Researcher: The target is a phospholipid:diacylglycerol acyltransferase from the Terrabacteria group, or possibly one domain of it.

Target sequence: MNCLVCSEQKHFYDQVRVRKEVFIIEQKVPIEEEYDVYDSDAIQFIVYDGEKPVGAARYRIVKKRGKIERVCILKEYRKKGVGRLLMNSMENHIKLHADVNELILNSQCTALDFYRRLGYQEFGDLFLDANIEHKSMKKLI

Starting antibody Fv: VH: QVQLQQSGAELVKPGASVKISCKASGVPFFLDAMNWVKQRPGKGLEWIGQIFPYAGITNYNGKFKGKATLTADKSSSTAYMQLSSLSSEDSAVYFCARKEFNILISGMDYWGQGTSVTVSS VL: DIQMTQTTSSLSASLGDRVTISCRASQDTESDLNWYQQKPDGTVKLLIYYDDKLHSGVPSRFSGSGSGTDYSLTISNLEQEDIATYFCQQKTYKPVTFGGGTKLEIK

Predicted structure:
């Protein structure tokens, strides 16, 4: 398993494909909501198993905080440490490059325990995004 | 080494269409959006929209839907903007602009030289 | 749409002066306010991003400040090459919007 910051066309194409598979095909997110103007502001990440793209995410800077978004893993690769690898790689990149003290994300409610184990704490109320229940989470770094 | 080279000035008649090109060199063309910006004298800068070449995805300022059409040619590393049904309000300088790939900045740090479009009556 | 207002459209100053250019947003930009310089020849350059971060290669006499809806670009020790029009930009909310510009002249 290898997690990369996207640096060439193939990485970026594969990152978009993993997001399509998980969010658009599996979770039925409308295409116009999944791909947005913020992709240009973000640092894009891809996880490979050999040559197979299996995980993707991005982060960007919002209100002087690192906002982690679009975390997704192919169904057959879940619960195999891919999510932890992806999050650790992003957090390390943020610590080295982003000049921020806090991370934020909006977790699907089914993923709250995953982020809790990584040190994130819930805040705010439940809300819907693309008809899926979410909760905001944060972590000091 | 990053360059965005735009096509030359256009003098066109009302009701016509024009297509402006923006060729990228020294930067991976497919890895970030190409933005288009309009500048009329005294009106400042207006964002027209953007195209992500890697996925063929476009986002338009609603003000320019039906006016501007953004496309890209992967083989030539060139983005295009077509302006249709031209009127005097379309007389402006048009820029392409983008940010460097996968770097933590939020602005557009590379700009083309601008293409002047004049719609004569 | 978020309106970006630069109330001063033109400003004259002397070499060596400290100049401040203001920008007001119609709502909070969430700390993602950018500044651009457009030279008389039309060349556009990014100066400041994320409110106060200096873009690579920009002289340290440029600085950004502000938060929420009120932002400023400051040029200390004004030089001849600083003759330009300065634009603020927000891109937190779609559509991306720019201020009307402030033209800086040396008297």
């Amino acid at each position: 398993m290898n997690c990369l910051v996207c640096s060439e066309q193939k990485h970026f194409y594969d990152q978009v494909r993993v997001r399509k598979e998980v969010f658009i095909i599996e979770q039925k997110v409308p295409i116009e909501e999944e791909y947005d103007v913020y992709d240009s502001d973000a640092i894009q990440f891809i996880v490979y198993d050999g040559e197979k793209p299996v995980g993707a995410a991005r982060y960007r800077i919002v209100k002087k905080r690192g906002k982690i978004e679009r975390v997704c893993i192919l169904k057959e690769y879940r619960k195999k440490g891919v999510g932890r690898l992806l999050m650790n790689s992003m957090e390390n990149h943020i610590k080295l490059h982003a000049d921020v003290n806090e991370l934020i994300l909006n977790s699907q409610c089914t993923a709250l325990d995953f982020y809790r184990r990584l040190g994130y704490q819930e805040f705010g109320d439940l809300f819907l995004d693309a008809n899926i229940e979410h909760k905001s989470m944060k972590k000091l770094i | 080494q990053v360059q965005l080279q735009q096509s030359g000035a256009e003098l066109v008649k009302p009701g016509a269409s024009v297509k402006i090109s923006c060729k990228a060199s020294g930067v991976p063309f497919f890895l970030d959006a190409m933005n288009w910006v309009k500048q009329r004298p005294g009106k400042g800068l207006e964002w027209i929209g953007q195209i992500f070449p890697y996925a063929g995805i476009t986002n338009y300022n609603g003000k320019f839907k039906g006016k501007a059409t953004l496309t890209a040619d992967k083989s030539s590393s060139t983005a295009y903007m077509q302006l249709s049904s031209l009127s005097s309000e379309d007389s402006a300088v048009y820029f392409c602009a983008r940010k460097e790939f996968n770097i933590l900045i939020s602005g557009m740090d590379y700009w083309g030289q601008g293409t002047s479009v004049t719609v004569s009556s | 749409d978020i309106q970006m207002t630069q109330t001063t459209s033109s400003l004259s100053a002397s070499l060596g002066d400290r100049v401040t250019i203001s920008c007001r947003a119609s709502q909070d930009t969430e700390s993602d306010l950018n500044w651009y310089q457009q030279k008389p020849d039309g060349t556009v350059k990014l100066l400041i991003y994320y409110d106060d971060k200096l873009h690579s290669g920009v002289p340290s006499r440029f600085s950004g400040s502000g938060s929420g809806t009120d932002y400023s670009l400051t040029i200390s020790n004004l030089e001849q090459e600083d003759i330009a029009t300065y634009f603020c930009q927000q891109k937190t909310y779609k559509p991306v919007t720019f201020g009307g510009g402030t033209k800086l002249e040396i008297k």

Modeller: The structures and binding effects are all predictions, not measurements, and may be mistaken.

Researcher: With the antibody's heavy (H:) and light (L:) chains each numbered sequentially, what does L:lysine 91 to aspartate do?

Modeller: Predicted affinity decreases sharply. In CDR-L3, L:Lys91 forms a salt bridge with target Asp41. The mutant has no reliable pose, but aspartate would presumably turn that attraction into repulsion.

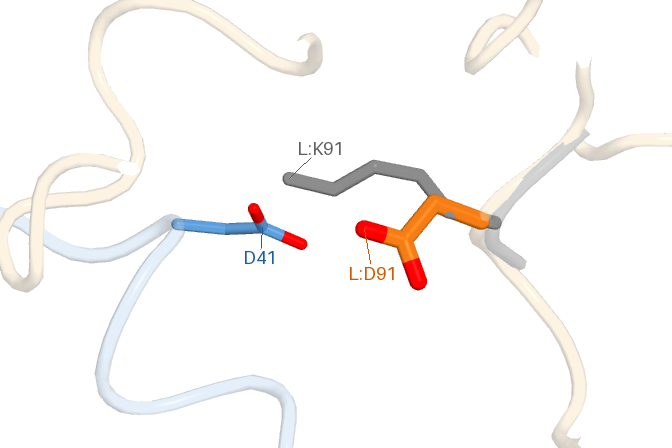
L:lysine 91 to aspartate is overlaid on the parent pose beside target Asp41, with the old side chain gray, the new one orange and the target blue. In every panel, a dashed line is a polar contact in that particular model; the text follows the consensus of the predictions, so the two can differ.

Researcher: And L:lysine 91 to serine?

Modeller: This mutant is also predicted to bind far more weakly, and its placement is uncertain. Serine is neutral, so repulsion cannot explain both results. Losing the salt bridge to target Asp41 is the likely common cause.

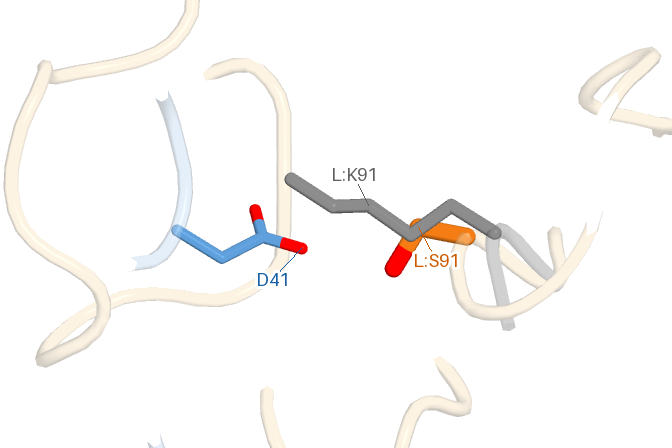
L:lysine 91 to serine is overlaid on the parent pose beside target Asp41.

Researcher: What about H:tyrosine 54 to serine with L:threonine 92 to isoleucine?

Modeller: The modelled interface deteriorates greatly. In the parent sequence, H:Tyr54 in CDR-H2 rests against Phe12 and Val16 on a target helix, while L:Thr92 makes a backbone hydrogen bond to target Tyr38. Serine probably gives up hydrophobic contact, but with two mutations and no dependable pose, the blame is unclear.

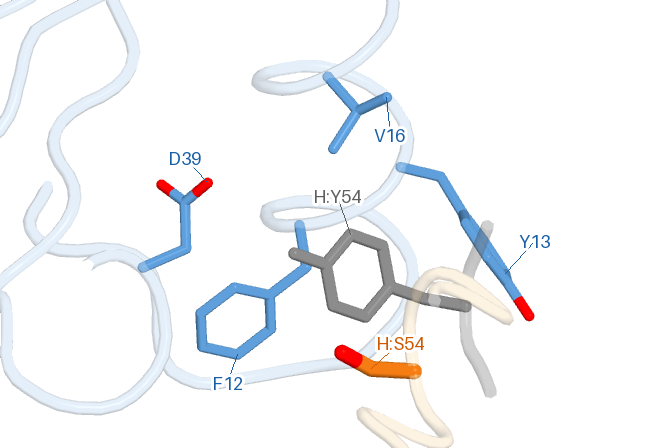
H:tyrosine 54 to serine is shown with target Phe12, Tyr13, Val16 and Asp39.

Researcher: How does H:tyrosine 54 to isoleucine fare with H:leucine 104 to lysine?

Modeller: Predicted affinity falls steeply. H:Leu104 in CDR-H3 normally sits among target Ile43, Tyr59, Ile61, His97 and Ala98. Burying a charge in that largely hydrophobic patch could be costly, as could losing the ring at H:54. The mutant cannot be placed reliably, and neither mutation can be singled out.

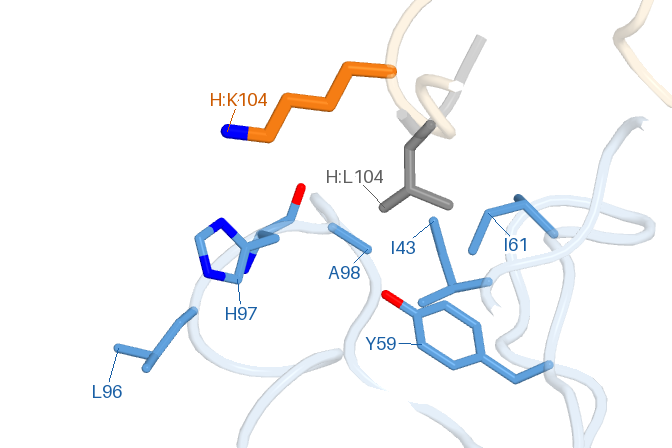
H:leucine 104 to lysine is shown with target Ile43, Tyr59, Ile61, Leu96, His97 and Ala98.

Researcher: And H:leucine 104 to alanine with L:glutamate 30 to aspartate?

Modeller: The pair is predicted to bind much more weakly, with no trustworthy pose. Alanine would leave much of the leucine's patch uncovered. Aspartate shortens L:Glu30 in CDR-L1, which lies against target Lys63 and shares a backbone hydrogen bond with it. This mutant alone cannot separate the two effects.

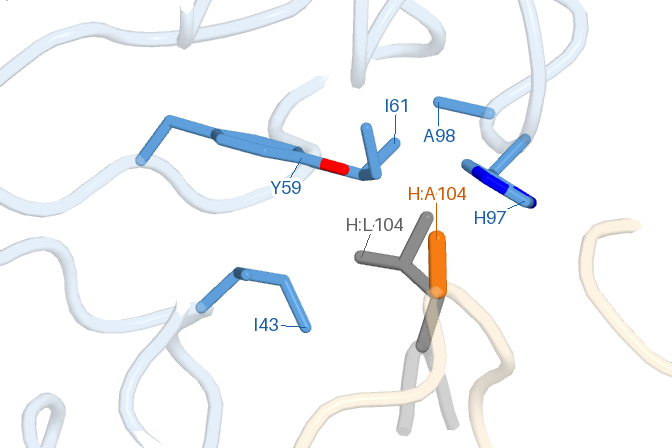
H:leucine 104 to alanine is shown with target Ile43, Tyr59, Ile61, His97 and Ala98.

Researcher: What does L:tyrosine 93 to serine do?

Modeller: Predicted affinity increases, and this mutant replaces the starting design as the parent sequence. L:Tyr93 only grazes target Tyr38, whereas L:Ser93 makes a backbone hydrogen bond to it. L:Lys91 also gains packing against target Asp41. The smaller side chain may let CDR-L3 settle closer.

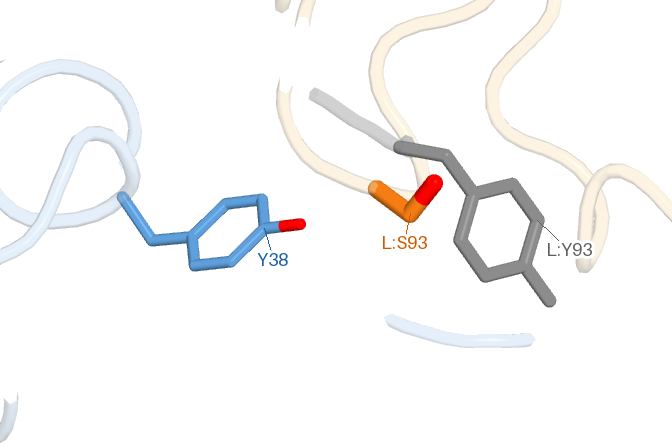
L:tyrosine 93 to serine is shown with target Tyr38.

Researcher: What about H:asparagine 102 to aspartate?

Modeller: Predicted affinity is essentially unchanged, so the parent sequence stays. Here the CDR-H3 asparagine only brushes target Val5, Cys6 and Ile43, and aspartate brushes just Ile43. The added charge has no evident partner.

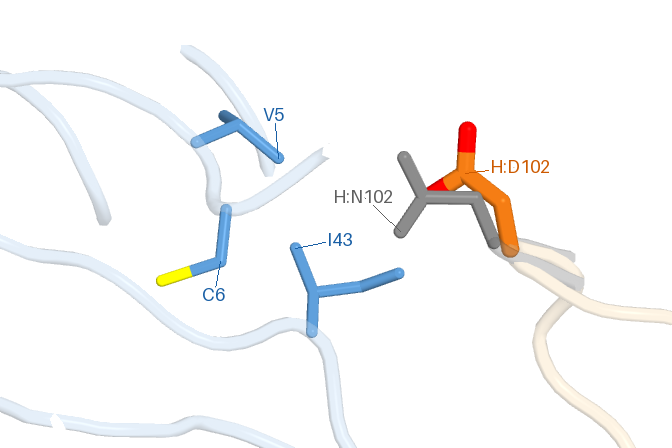
H:asparagine 102 to aspartate is shown with target Val5, Cys6 and Ile43.

Researcher: And L:glutamate 30 to aspartate by itself?

Modeller: The modelled interface improves, and the mutation joins the parent sequence. L:Asp30 keeps the packing and backbone hydrogen bond with target Lys63 and adds a salt bridge, perhaps because the shorter acid positions its charge better. Elsewhere, H:Lys74 gains a hydrogen bond to target Gln9, while H:Phe101 leaves target Phe12. This suggests that alanine at H:104 caused the earlier pair's loss, although the parent sequence differed.

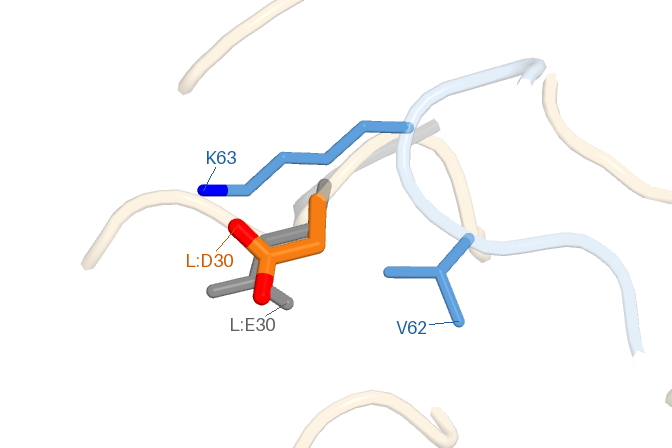
L:glutamate 30 to aspartate is shown with target Val62 and Lys63.

Researcher: How does L:aspartate 32 to arginine fare?

Modeller: It is predicted to bind more weakly. L:Asp32 sits near the like charge of target Asp41. Arginine makes a salt bridge there and a hydrogen bond to the backbone of target Ile61, but approaches target Arg60. Meanwhile H:Leu104, L:Lys91 and H:Lys74 lose contacts with target Ile61, Val37 and Gln9, respectively. The new repulsion and those losses may outweigh the gains.

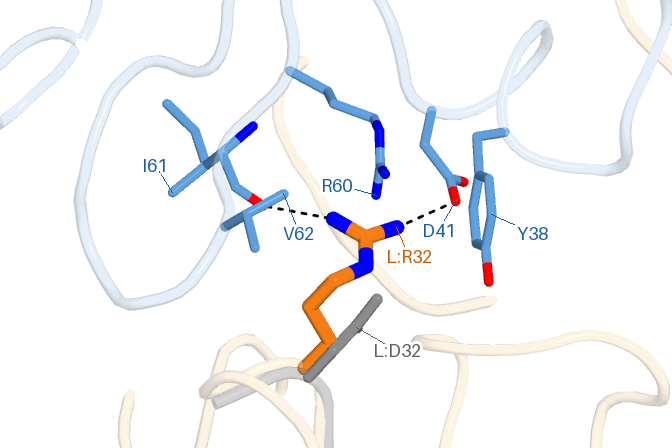
L:aspartate 32 to arginine is shown with target Tyr38, Asp41, Arg60, Ile61 and Val62.

Researcher: What does H:asparagine 59 to leucine do?

Modeller: Predicted affinity decreases. Both side chains lie against target Asp36 and Val37, so the local contacts do not explain it. H:Asp32 in CDR-H1 loses its hydrogen bond to target Ser40, which may contribute.

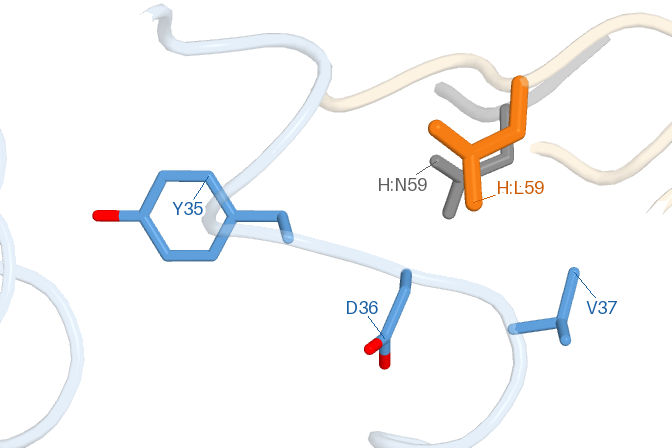
H:asparagine 59 to leucine is shown with target Tyr35, Asp36 and Val37.

Researcher: And H:aspartate 32 to asparagine with L:aspartate 32 to lysine?

Modeller: The modelled interface deteriorates severely. H:Asn32 loses the hold on target Ser40, and L:Lys32 merely skims target Ile61 and Val62 without bridging to Asp41. Heavy-chain packing is gained at target Phe12 and Tyr13 but lost at Glu8, Asp36 and Val37. Either mutation could be responsible.

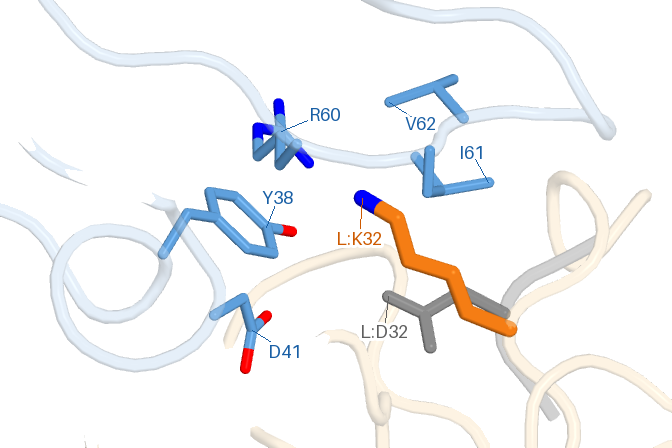
L:aspartate 32 to lysine is shown with target Tyr38, Asp41, Arg60, Ile61 and Val62.

Researcher: What about L:serine 31 to aspartate?

Modeller: Predicted affinity holds about level, and serine stays. L:Ser31 fits against Lys63 and Lys64 in a target loop, which aspartate hardly reaches. A new salt bridge from L:Asp51 to target Lys64, and the return of H:Phe101 to target Phe12, may offset that loss.

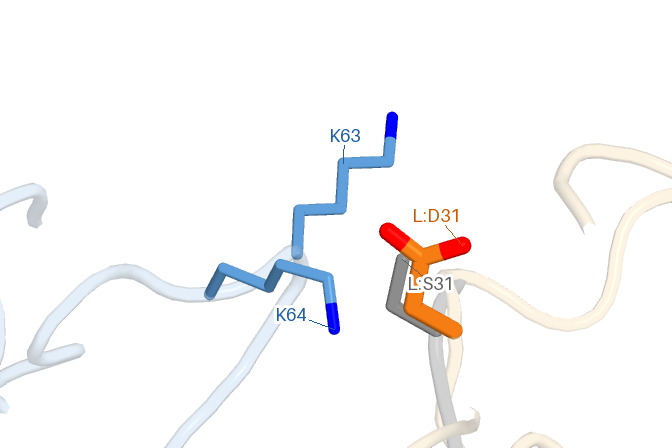
L:serine 31 to aspartate is shown with target Lys63 and Lys64.

Researcher: How does H:tyrosine 54 to threonine fare?

Modeller: This mutant is predicted to bind more weakly. Threonine keeps contact with target Phe12 but trades Val16 for Tyr13, and the bond from H:Lys74 to target Gln9 disappears. The aromatic ring probably covers this helix better, which also fits the pairs containing serine or isoleucine here.

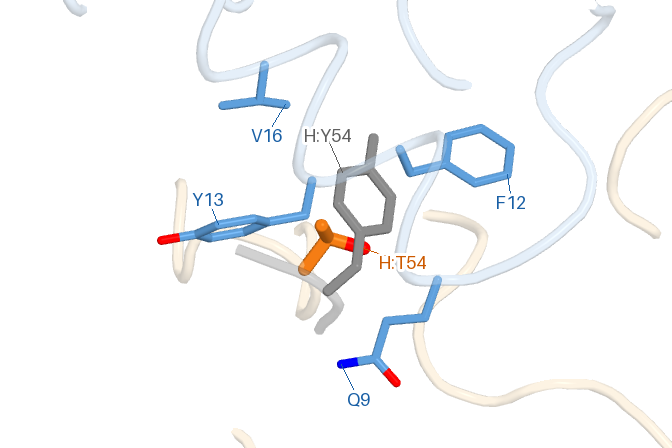
H:tyrosine 54 to threonine is shown with target Gln9, Phe12, Tyr13 and Val16.

Researcher: And L:aspartate 52 to leucine?

Modeller: There is a large decrease in predicted affinity. L:Asp52 in CDR-L2 forms a salt bridge with target Lys64, whereas leucine finds no lasting contact. The backbone bond from L:Asp30 to target Lys63 also goes, along with heavy-chain contacts at target Ser40 and Gln9. L:Asp51 picks up target Lys64, but apparently cannot compensate.

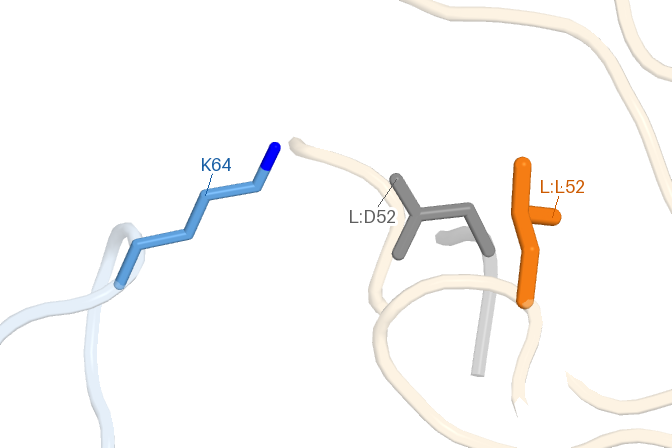
L:aspartate 52 to leucine is shown with target Lys64.

Researcher: What does L:lysine 94 to tryptophan do?

Modeller: Predicted binding becomes far weaker. Tryptophan packs against target Val37, where lysine only grazes Val37 and Tyr38. H:Phe101 regains target Phe12, but H:Asp32 loses packing on target Ser40 and H:Lys74 its bond to target Gln9. These shifts hardly explain so large a drop. Added bulk, or losing a positive charge near an acidic stretch, might matter.

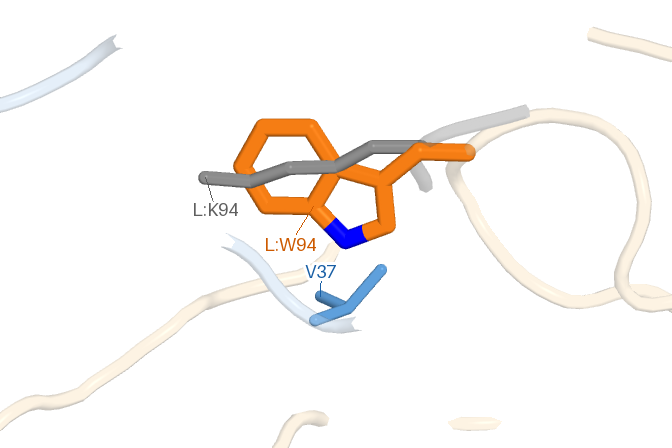
L:lysine 94 to tryptophan is shown with target Val37.

Researcher: What about H:phenylalanine 52 to leucine with H:phenylalanine 101 to leucine?

Modeller: The pair is predicted to bind more tightly, and both mutations are kept. H:Phe101 scarcely reaches target Ser7, whereas H:Leu101 nestles against target Phe12 and Ser40. H:Leu52 gives up most of the phenylalanine's contact with target Asp39 and Ser40. H:Gln50 replaces H:Asp32 in hydrogen bonding to target Ser40, and H:Phe30 gains target Glu8 and Phe12 as H:Leu31 leaves Glu8. The smaller side chains may allow the loops to repack, but neither earns the credit alone.

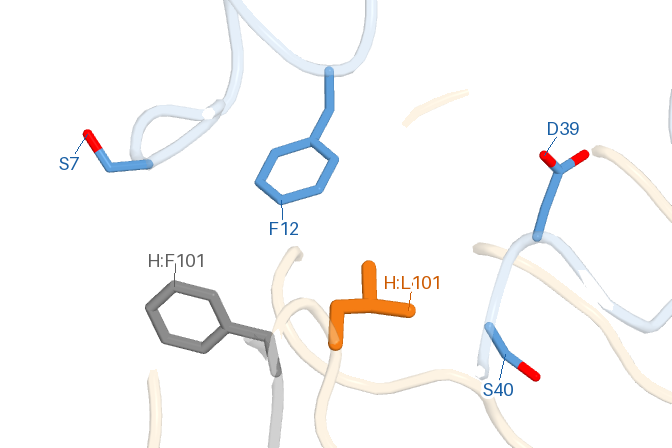
H:phenylalanine 101 to leucine is shown with target Ser7, Phe12, Asp39 and Ser40.

Researcher: Which design is best overall?

Modeller: The one carrying L:Ser93, L:Asp30, H:Leu52 and H:Leu101. It is predicted to bind far more tightly than the start, with a confidently modelled interface.

Final sequence: VH: QVQLQQSGAELVKPGASVKISCKASGVPFFLDAMNWVKQRPGKGLEWIGQILPYAGITNYNGKFKGKATLTADKSSSTAYMQLSSLSSEDSAVYFCARKELNILISGMDYWGQGTSVTVSS VL: DIQMTQTTSSLSASLGDRVTISCRASQDTDSDLNWYQQKPDGTVKLLIYYDDKLHSGVPSRFSGSGSGTDYSLTISNLEQEDIATYFCQQKTSKPVTFGGGTKLEIK

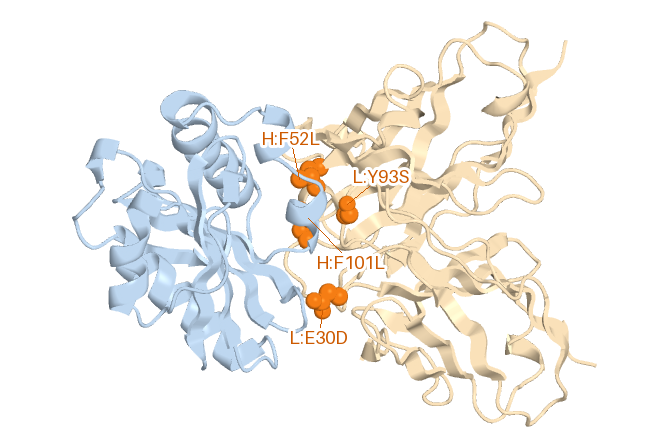
The final complex is shown with the target pale blue, the binder pale orange and the mutated side chains as orange spheres.

Researcher: What does this target want from a binder?

Modeller: The predictions favor precisely placed charges: lysine at L:91 for target Asp41, and aspartate at L:52 for target Lys64. Aspartate also suits L:30 beside target Lys63, although the final model retains only its packing and backbone bond.

They favor leucine at H:104 for the patch around target Ile43, Tyr59 and Ile61, and an aromatic ring at H:54 against target Phe12. Smaller residues suit some sites: serine at L:93, bonding to target Tyr38, and leucines together at H:52 and H:101.

They argue against removing the salt bridges at L:91 and L:52, shrinking or charging H:104, putting a long basic side chain at L:32, or placing leucine at H:59 or tryptophan at L:94. A new local contact appears to help only when the rest of the interface can accommodate it.